Scientist: The target is a MarR family transcriptional regulator from Selenomonas.

Target sequence: MDNLQVARCFSILDGRSRSYVLEACRPLQLTYSEYVLLLRLFDCEGASQEDLSRALQTDKSAVARTLKLLEQKGFICREKDAEDRRIKRIRLTEYGRMQHPFLLSVMNSWVNYLIDTLSPQDVSCVERNFRILAERSSKADFRELIGKTAR

Starting binder: SKILEKYLKILEEEVEKLEEELDEIETAEEVGERFYNIYHRTFDEMESEAKEKGVSDEESERIAKKLNEKANKLFKELIRKFRRRQRRKRRQ

Backbone model:
Amino acid sequence: MDNLQVARCFSILDGRSRSYVLEACRPLQLTYSEYVLLLRLFDCEGASQEDLSRALQTDKSAVARTLKLLEQKGFICREKDAEDRRIKRIRLTEYGRMQHPFLLSVMNSWVNYLIDTLSPQDVSCVERNFRILAERSSKADFRELIGKTAR
Amino acid sequence: SKILEKYLKILEEEVEKLEEELDEIETAEEVGERFYNIYHRTFDEMESEAKEKGVSDEESERIAKKLNEKANKLFKELIRKFRRRQRRKRRQ
């Protein structure tokens, strides 16, 4: 296996995916981070900012900044939690909620383009293994991995 | 800019036509779909004309932002009117 070539493919896919989303979402003026967060909210409306940071495995300040931008653009609003008023729960506005079919179409168009030339078996293999790799990356202990390199 | 003014007017006119049809629409989701189609068509036409006329990337971003802001305002008013009409239908 050519580890360098595999790493280059990951980089190309990430960069091209971000560029496509940015271009396709120009009508909504969304960045990639905004697109990802907004799409996730359809699965976890009512989540706190901290819940979203954990779910996305993303820095709290980055999530806060992205939420502020989405709120300014009218896609979300914040409500104080009924039991603990220091907690703010994130809700979609009507304008944000109506975007769901469009946001899904952006993702579906890109992924379908990427896999269009693959057999059904290869598509299933890609989906399964991408899930495995993503899960392993989430659980990685960077300090341990770096320590092995130094040896 | 003259491009932005043109497409703001087009957007308003198309949304007014949709507003006249609200009684024939049963769900907020359908209102959203109809509005989405109007806005994205209008946006695509504006972007195409801007590219044809050599508008800079920076100016293109500016006019895109302003059209989006207008779309947000128009949709909020449209969905409010739709919900009022839905309440009247339930009383009949």

Colleague: All the structures and outcomes here are computed predictions, and none has been checked by experiment.

Scientist: The first trial is E47D+I63M. The binder's Glu47 forms a salt bridge with target Arg26, while its Ile63 has no lasting contact with the target. What happens?

Colleague: Predicted binding is essentially unchanged, so the starting design remains the current lead. Asp47 keeps the salt bridge, suggesting that a shorter acid is enough. The binder shifts, bringing its Asn68 against target Gln29 and taking its Phe35 off target Met98.

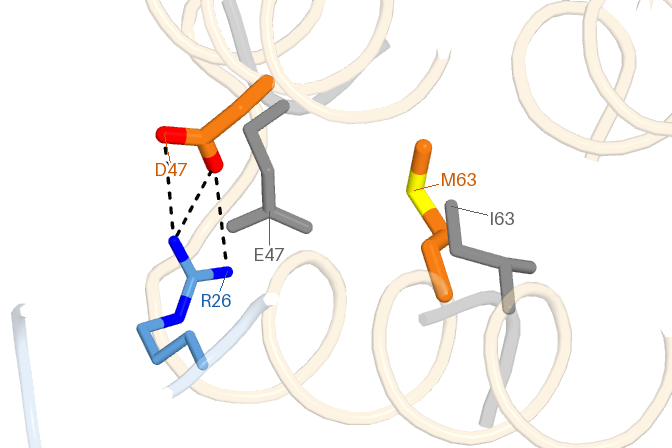
E47D+I63M near target Arg26, with old side chains in gray, new ones in orange and target residues in blue. Dashes in these pictures mark polar contacts in a single prediction; the description keeps to bonds found in a majority of the models.

Scientist: What about Y39F+N68Y? Tyr39 rests on target Pro27 and hydrogen-bonds to its backbone. Asn68 bonds to that backbone and to target Tyr95, and touches target Leu28.

Colleague: The pair is expected to hurt, and the variant has no reliable placement on the target. Phenylalanine lacks the bonding hydroxyl, and tyrosine may be too bulky to replace asparagine, so either swap could be responsible.

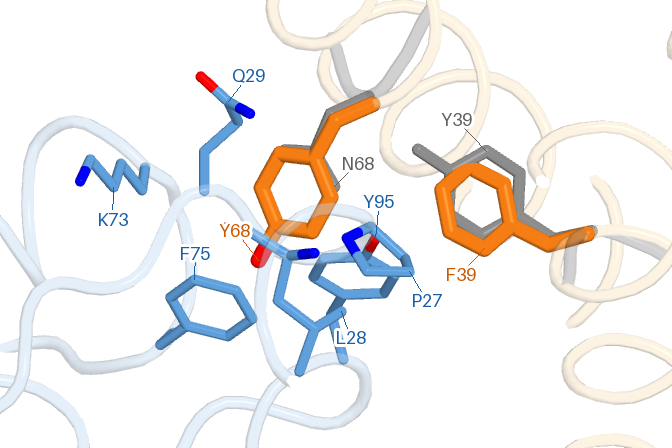
Y39F+N68Y overlaid on the earlier pose, with target Pro27, Leu28, Gln29, Lys73, Phe75 and Tyr95.

Scientist: And N72Q? Asn72 hydrogen-bonds to the backbone of target Lys73 and lies against target Tyr95.

Colleague: That is predicted to be harmless, though no real gain, and the current lead stays. Gln72 makes the same contacts, so there seems to be room for a longer amide.

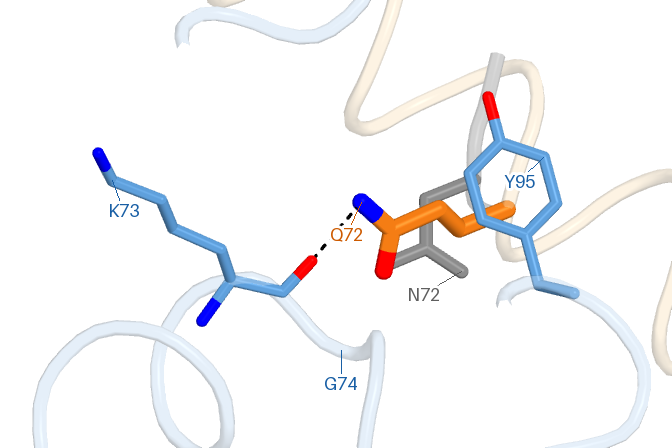
N72Q beside target Lys73, Gly74 and Tyr95.

Scientist: In the binder's second helix, Phe43 sits against target Arg26 and Pro27. In its third, Arg83 forms a salt bridge with target Glu94. How does F43L+R83V fare?

Colleague: Predicted affinity falls sharply, and no dependable bound arrangement emerges. Leucine lacks the flat ring that covers the proline, and valine cannot pair with an acid. Both losses plausibly matter, but this trial cannot separate them.

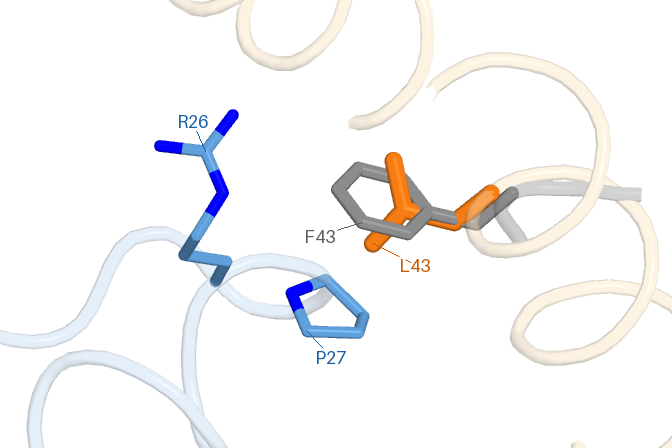
F43L overlaid on the earlier pose, with target Arg26 and Pro27.

Scientist: What does Y39H do alone? It replaces the tyrosine that touches target Pro27 and bonds to its backbone.

Colleague: Predicted binding is reduced, and the binder's position becomes uncertain. Histidine can donate a hydrogen bond, but it is shorter and probably cannot reach the backbone as tyrosine does.

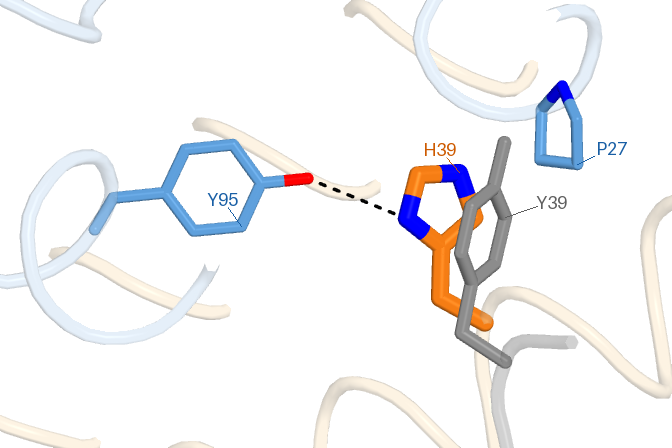
Y39H with target Pro27 and Tyr95.

Scientist: F43I+R83N changes the ring on target Arg26 and Pro27 together with the partner of target Glu94. What is the result?

Colleague: It is a predicted loss, with no trustworthy contacts to inspect. Asparagine is polar but short and uncharged, so it cannot restore the salt bridge. Branched isoleucine may also be a poor substitute for a flat ring.

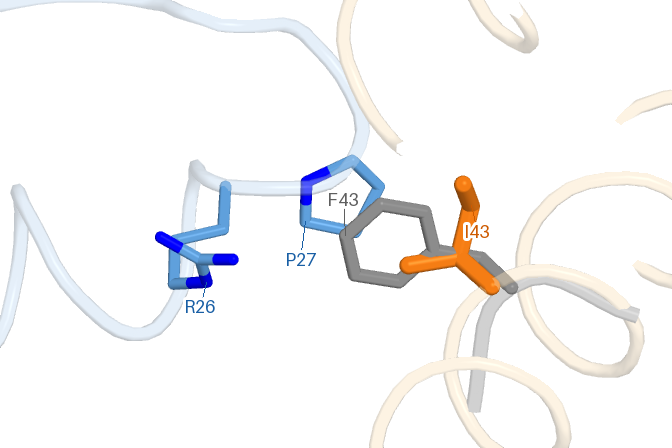
F43I overlaid on the earlier pose, beside target Arg26 and Pro27.

Scientist: How about F43M+A64Q? Phe43 covers target Arg26 and Pro27, and Ala64 only grazes target Gln29.

Colleague: This combination is predicted to be harmful, and how it would dock is unclear. Flexible methionine may not reproduce the ring's broad surface, or glutamine may crowd the target loop around Gln29.

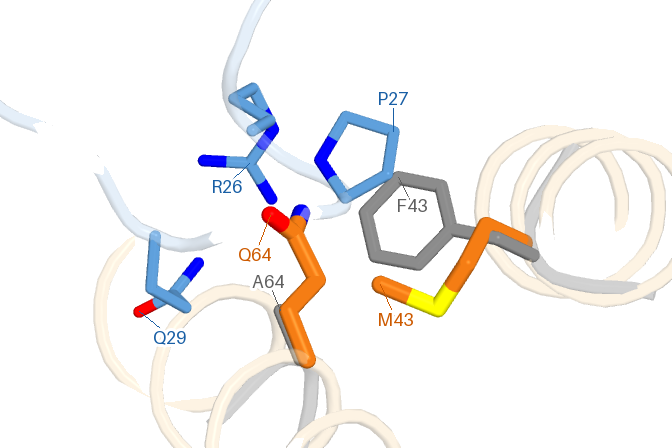
F43M+A64Q overlaid on the earlier pose, with target Arg26, Pro27 and Gln29.

Scientist: The binder's Tyr36 leans on target Phe102. What comes of Y36S?

Colleague: Predicted affinity falls, and the binder finds no convincing position. Serine is small and polar, so the likely cause is the loss of aromatic packing against that phenylalanine.

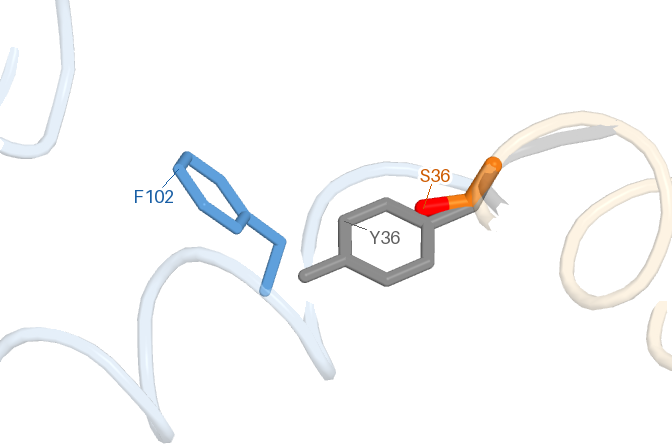
Y36S overlaid on the earlier pose, with target Phe102.

Scientist: Take F43I+F75W. Phe43 contacts target Arg26 and Pro27, while the binder's Phe75 nestles against target Glu94, Tyr95 and Met98. Which way does it go?

Colleague: Predicted binding is reduced, and the modelled complex is too uncertain to read. Tryptophan might be too large for that patch, but F43I also appears in an earlier losing pair, so I cannot single out Trp75.

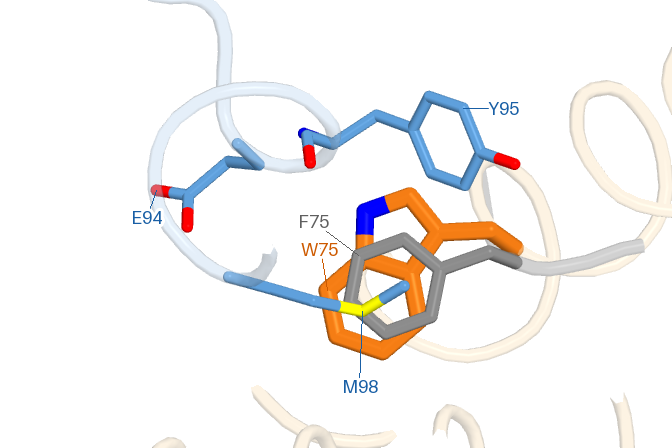
F75W overlaid on the earlier pose, with target Glu94, Tyr95 and Met98.

Scientist: And N68M+F75H? Asn68 bonds to target Pro27 and Tyr95, and the binder's Phe75 lies on target Glu94, Tyr95 and Met98.

Colleague: Together they are expected to hurt, so the starting design is still the current lead. No clear binding mode is predicted. Methionine gives up the amide's hydrogen bonds, and histidine offers a smaller, more polar ring. Either might explain it.

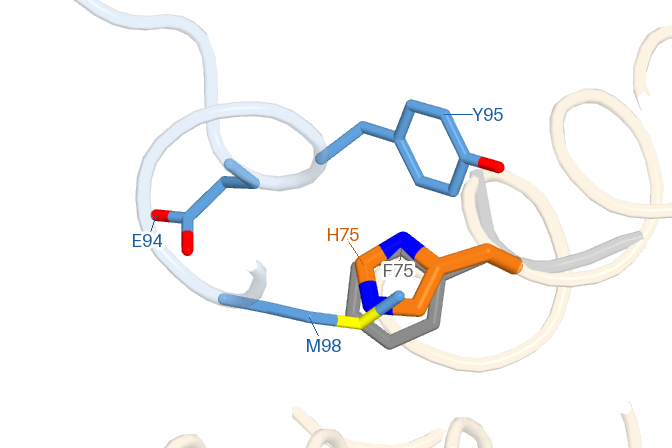
F75H overlaid on the earlier pose, with target Glu94, Tyr95 and Met98.

Scientist: What about E47D+A71E? Glu47 pairs with target Arg26, and Ala71 just brushes target Tyr95.

Colleague: That brings a large predicted gain, and the variant becomes the current lead, with both swaps carried forward. Asp47 holds the salt bridge, while Glu71 lies against target Tyr95 and hydrogen-bonds to it. The binder also shifts, so its Asn68 meets target Gln29. Since the earlier pair containing E47D makes little difference, Glu71 is the likelier source, though it is not added alone. A carboxylate is a good acceptor for a tyrosine hydroxyl.

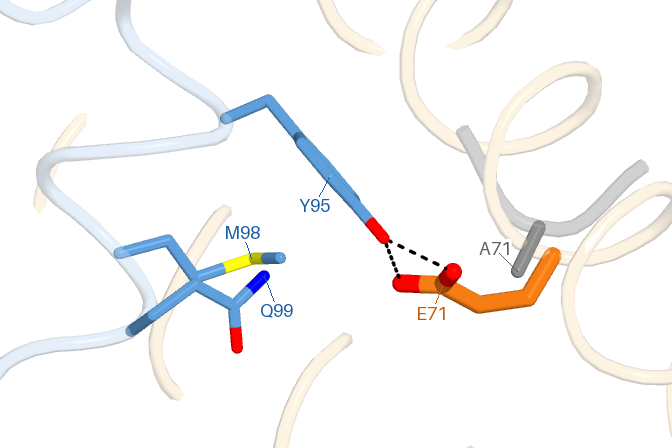
A71E with target Tyr95, Met98 and Gln99.

Scientist: In this lead, Glu61 rests against target Arg26 and forms a salt bridge with it. What does E61Y do?

Colleague: Predicted binding is greatly reduced, with no reliable docking. Tyrosine removes the negative charge and adds bulk. I infer that the target's arginine needs this acid even with the binder's Asp47 present.

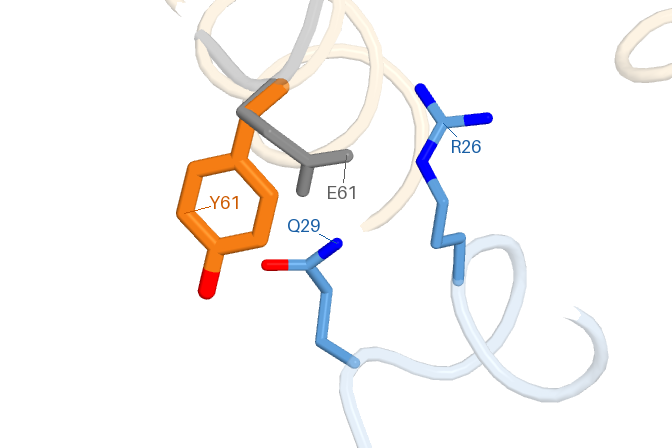
E61Y overlaid on the earlier pose, with target Arg26 and Gln29.

Scientist: His40 of the binder touches target Pro27 and Phe102, and Glu71 bonds to and rests on target Tyr95. How does H40F+E71H compare?

Colleague: It comes out as a predicted loss. Phe40 keeps the old contacts and adds target Leu28, while His71 still bonds to target Tyr95 but stops packing against it. Elsewhere, the binder's Glu61 gains a hydrogen bond to target Gln29. However, its Phe35 leaves target Met98, its Asn72 loses the bond to target Lys73, and its Phe75 leaves target Glu94. Those losses may outweigh the additions, though neither swap can be blamed alone.

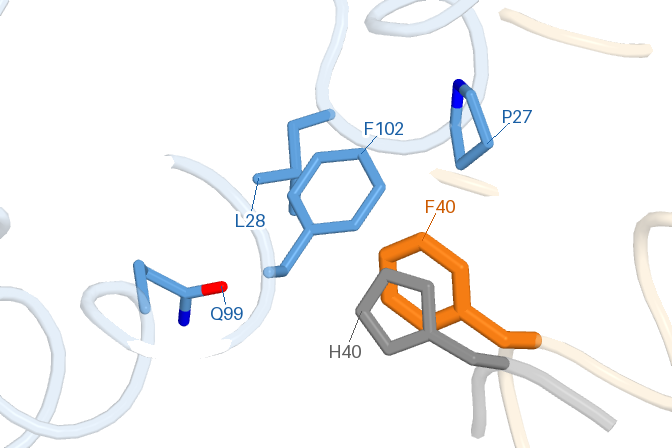
H40F with target Pro27, Leu28, Gln99 and Phe102.

Scientist: What happens with F43I+F75Q? The first ring covers target Arg26 and Pro27, and the second covers target Glu94, Tyr95 and Met98.

Colleague: Predicted affinity falls steeply, and the binder's placement is unresolved. Removing an aromatic ring from each contacting helix probably weakens packing on both patches, although each swap's share is unknown.

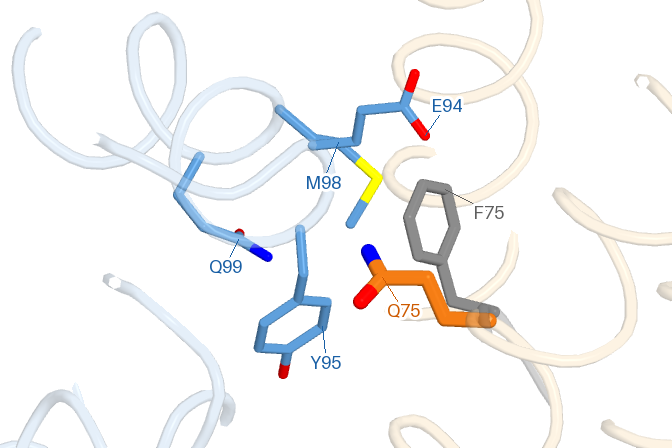
F75Q overlaid on the earlier pose, with target Glu94, Tyr95, Met98 and Gln99.

Scientist: And E71L by itself, replacing the glutamate that lies on target Tyr95 and bonds to it?

Colleague: It is expected to hurt badly, and no credible bound position is found. Leucine offers nonpolar surface, but its side chain cannot hydrogen-bond. That suggests the glutamate's polar tip matters here, beyond simply filling space.

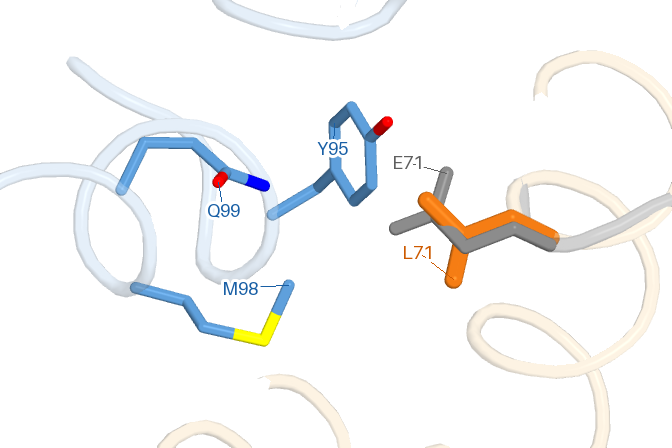
E71L overlaid on the earlier pose, with target Tyr95, Met98 and Gln99.

Scientist: How about G32W+I79M? Gly32 hardly reaches target Met98, and Ile79 sits against target Glu94.

Colleague: Predicted binding is improved, and both swaps join the current lead. Trp32 spreads across target Glu94, Arg97 and Met98, whereas Met79 only skims that glutamate. The binder also gains hydrogen bonds from Glu61 to target Gln29 and from Asn68 to target Tyr95, and its Lys65 meets target Gln29. The broad indole plausibly covers helix surface that glycine leaves open, but the swaps come together, so the credit stays with the pair.

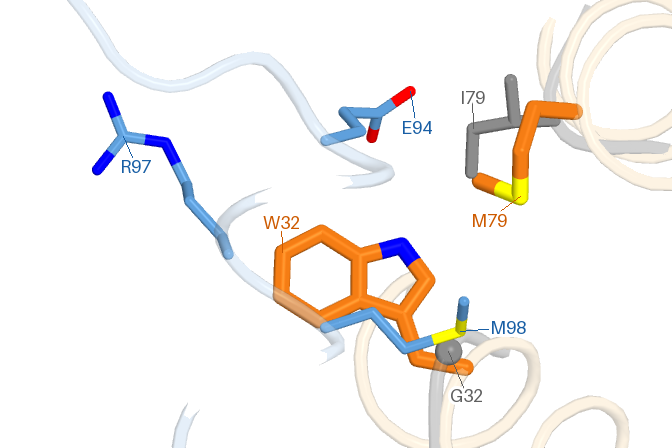
G32W+I79M with target Glu94, Arg97 and Met98.

Scientist: The binder's Asn72 still bonds to the backbone of target Lys73 and touches target Tyr95. What does N72R do?

Colleague: It is predicted to be helpful, and it enters the current lead. Arg72 keeps both contacts and also lies along target Lys73. The binder's Glu61 settles against target Arg26, while the contacts just gained by its Glu61, Lys65 and Asn68 disappear. Because glutamine here makes little difference in the starting design, arginine's longer reach and added packing may be what counts.

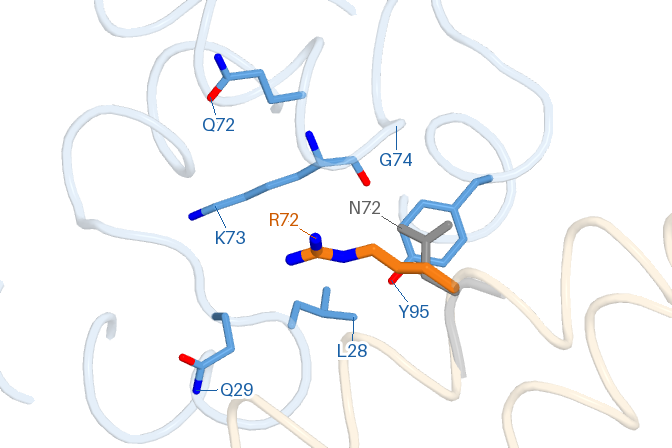
N72R with target Leu28, Gln29, Gln72, Lys73, Gly74 and Tyr95.

Scientist: Which design is best overall?

Colleague: The one carrying G32W+E47D+A71E+N72R+I79M. Its predicted binding is greatly improved over the start, and its interface is modelled with confidence.

Final binder: SKILEKYLKILEEEVEKLEEELDEIETAEEVWERFYNIYHRTFDEMDSEAKEKGVSDEESERIAKKLNEKERKLFKELMRKFRRRQRRKRRQ

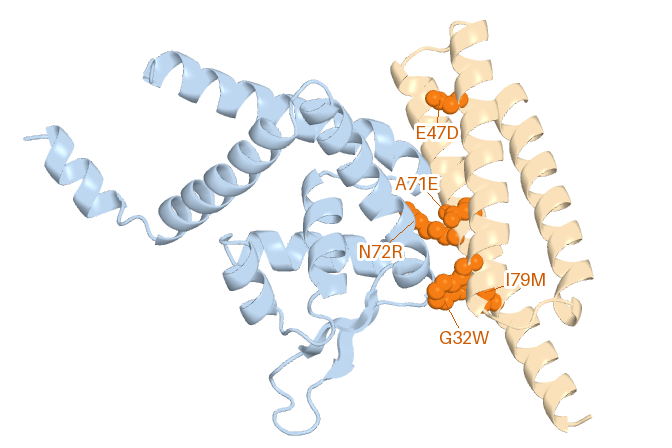
The whole final complex, with the target in pale blue, the binder in pale orange and the side chains that differ from the start as orange spheres.

Scientist: So what does this target want from a binder?

Colleague: The predictions favor an aromatic face with well-placed polar partners around it. On the binder's second helix, Tyr39, His40 and Phe43 gather around target Pro27, with the tyrosine bonding to its backbone. The binder's Tyr36 and His40 meet target Phe102, and its Trp32 and Phe35 cover target Met98. From the third helix, Phe75 lies across target Glu94, Tyr95 and Met98, with Met79 also against that glutamate.

For polar contacts, they favor acids at binder positions 47 and 61 facing target Arg26, with either aspartate or glutamate apparently serving at 47. They also favor Glu71 for target Tyr95 and Arg72 for the backbone of target Lys73. The best design retains Asn68 for the backbone of target Pro27 and Arg83 for target Glu94.

Scientist: And what should a designer avoid?

Colleague: Single swaps argue against shrinking the binder's Tyr36 or Tyr39, and against trading its Glu61 or Glu71 for an uncharged, largely hydrophobic side chain. Every replacement of its Phe43, Asn68, Phe75 or Arg83 also comes with a predicted loss, as does the one at His40. Those all involve paired swaps, so the evidence for each position is weaker, but the predictions favor keeping them.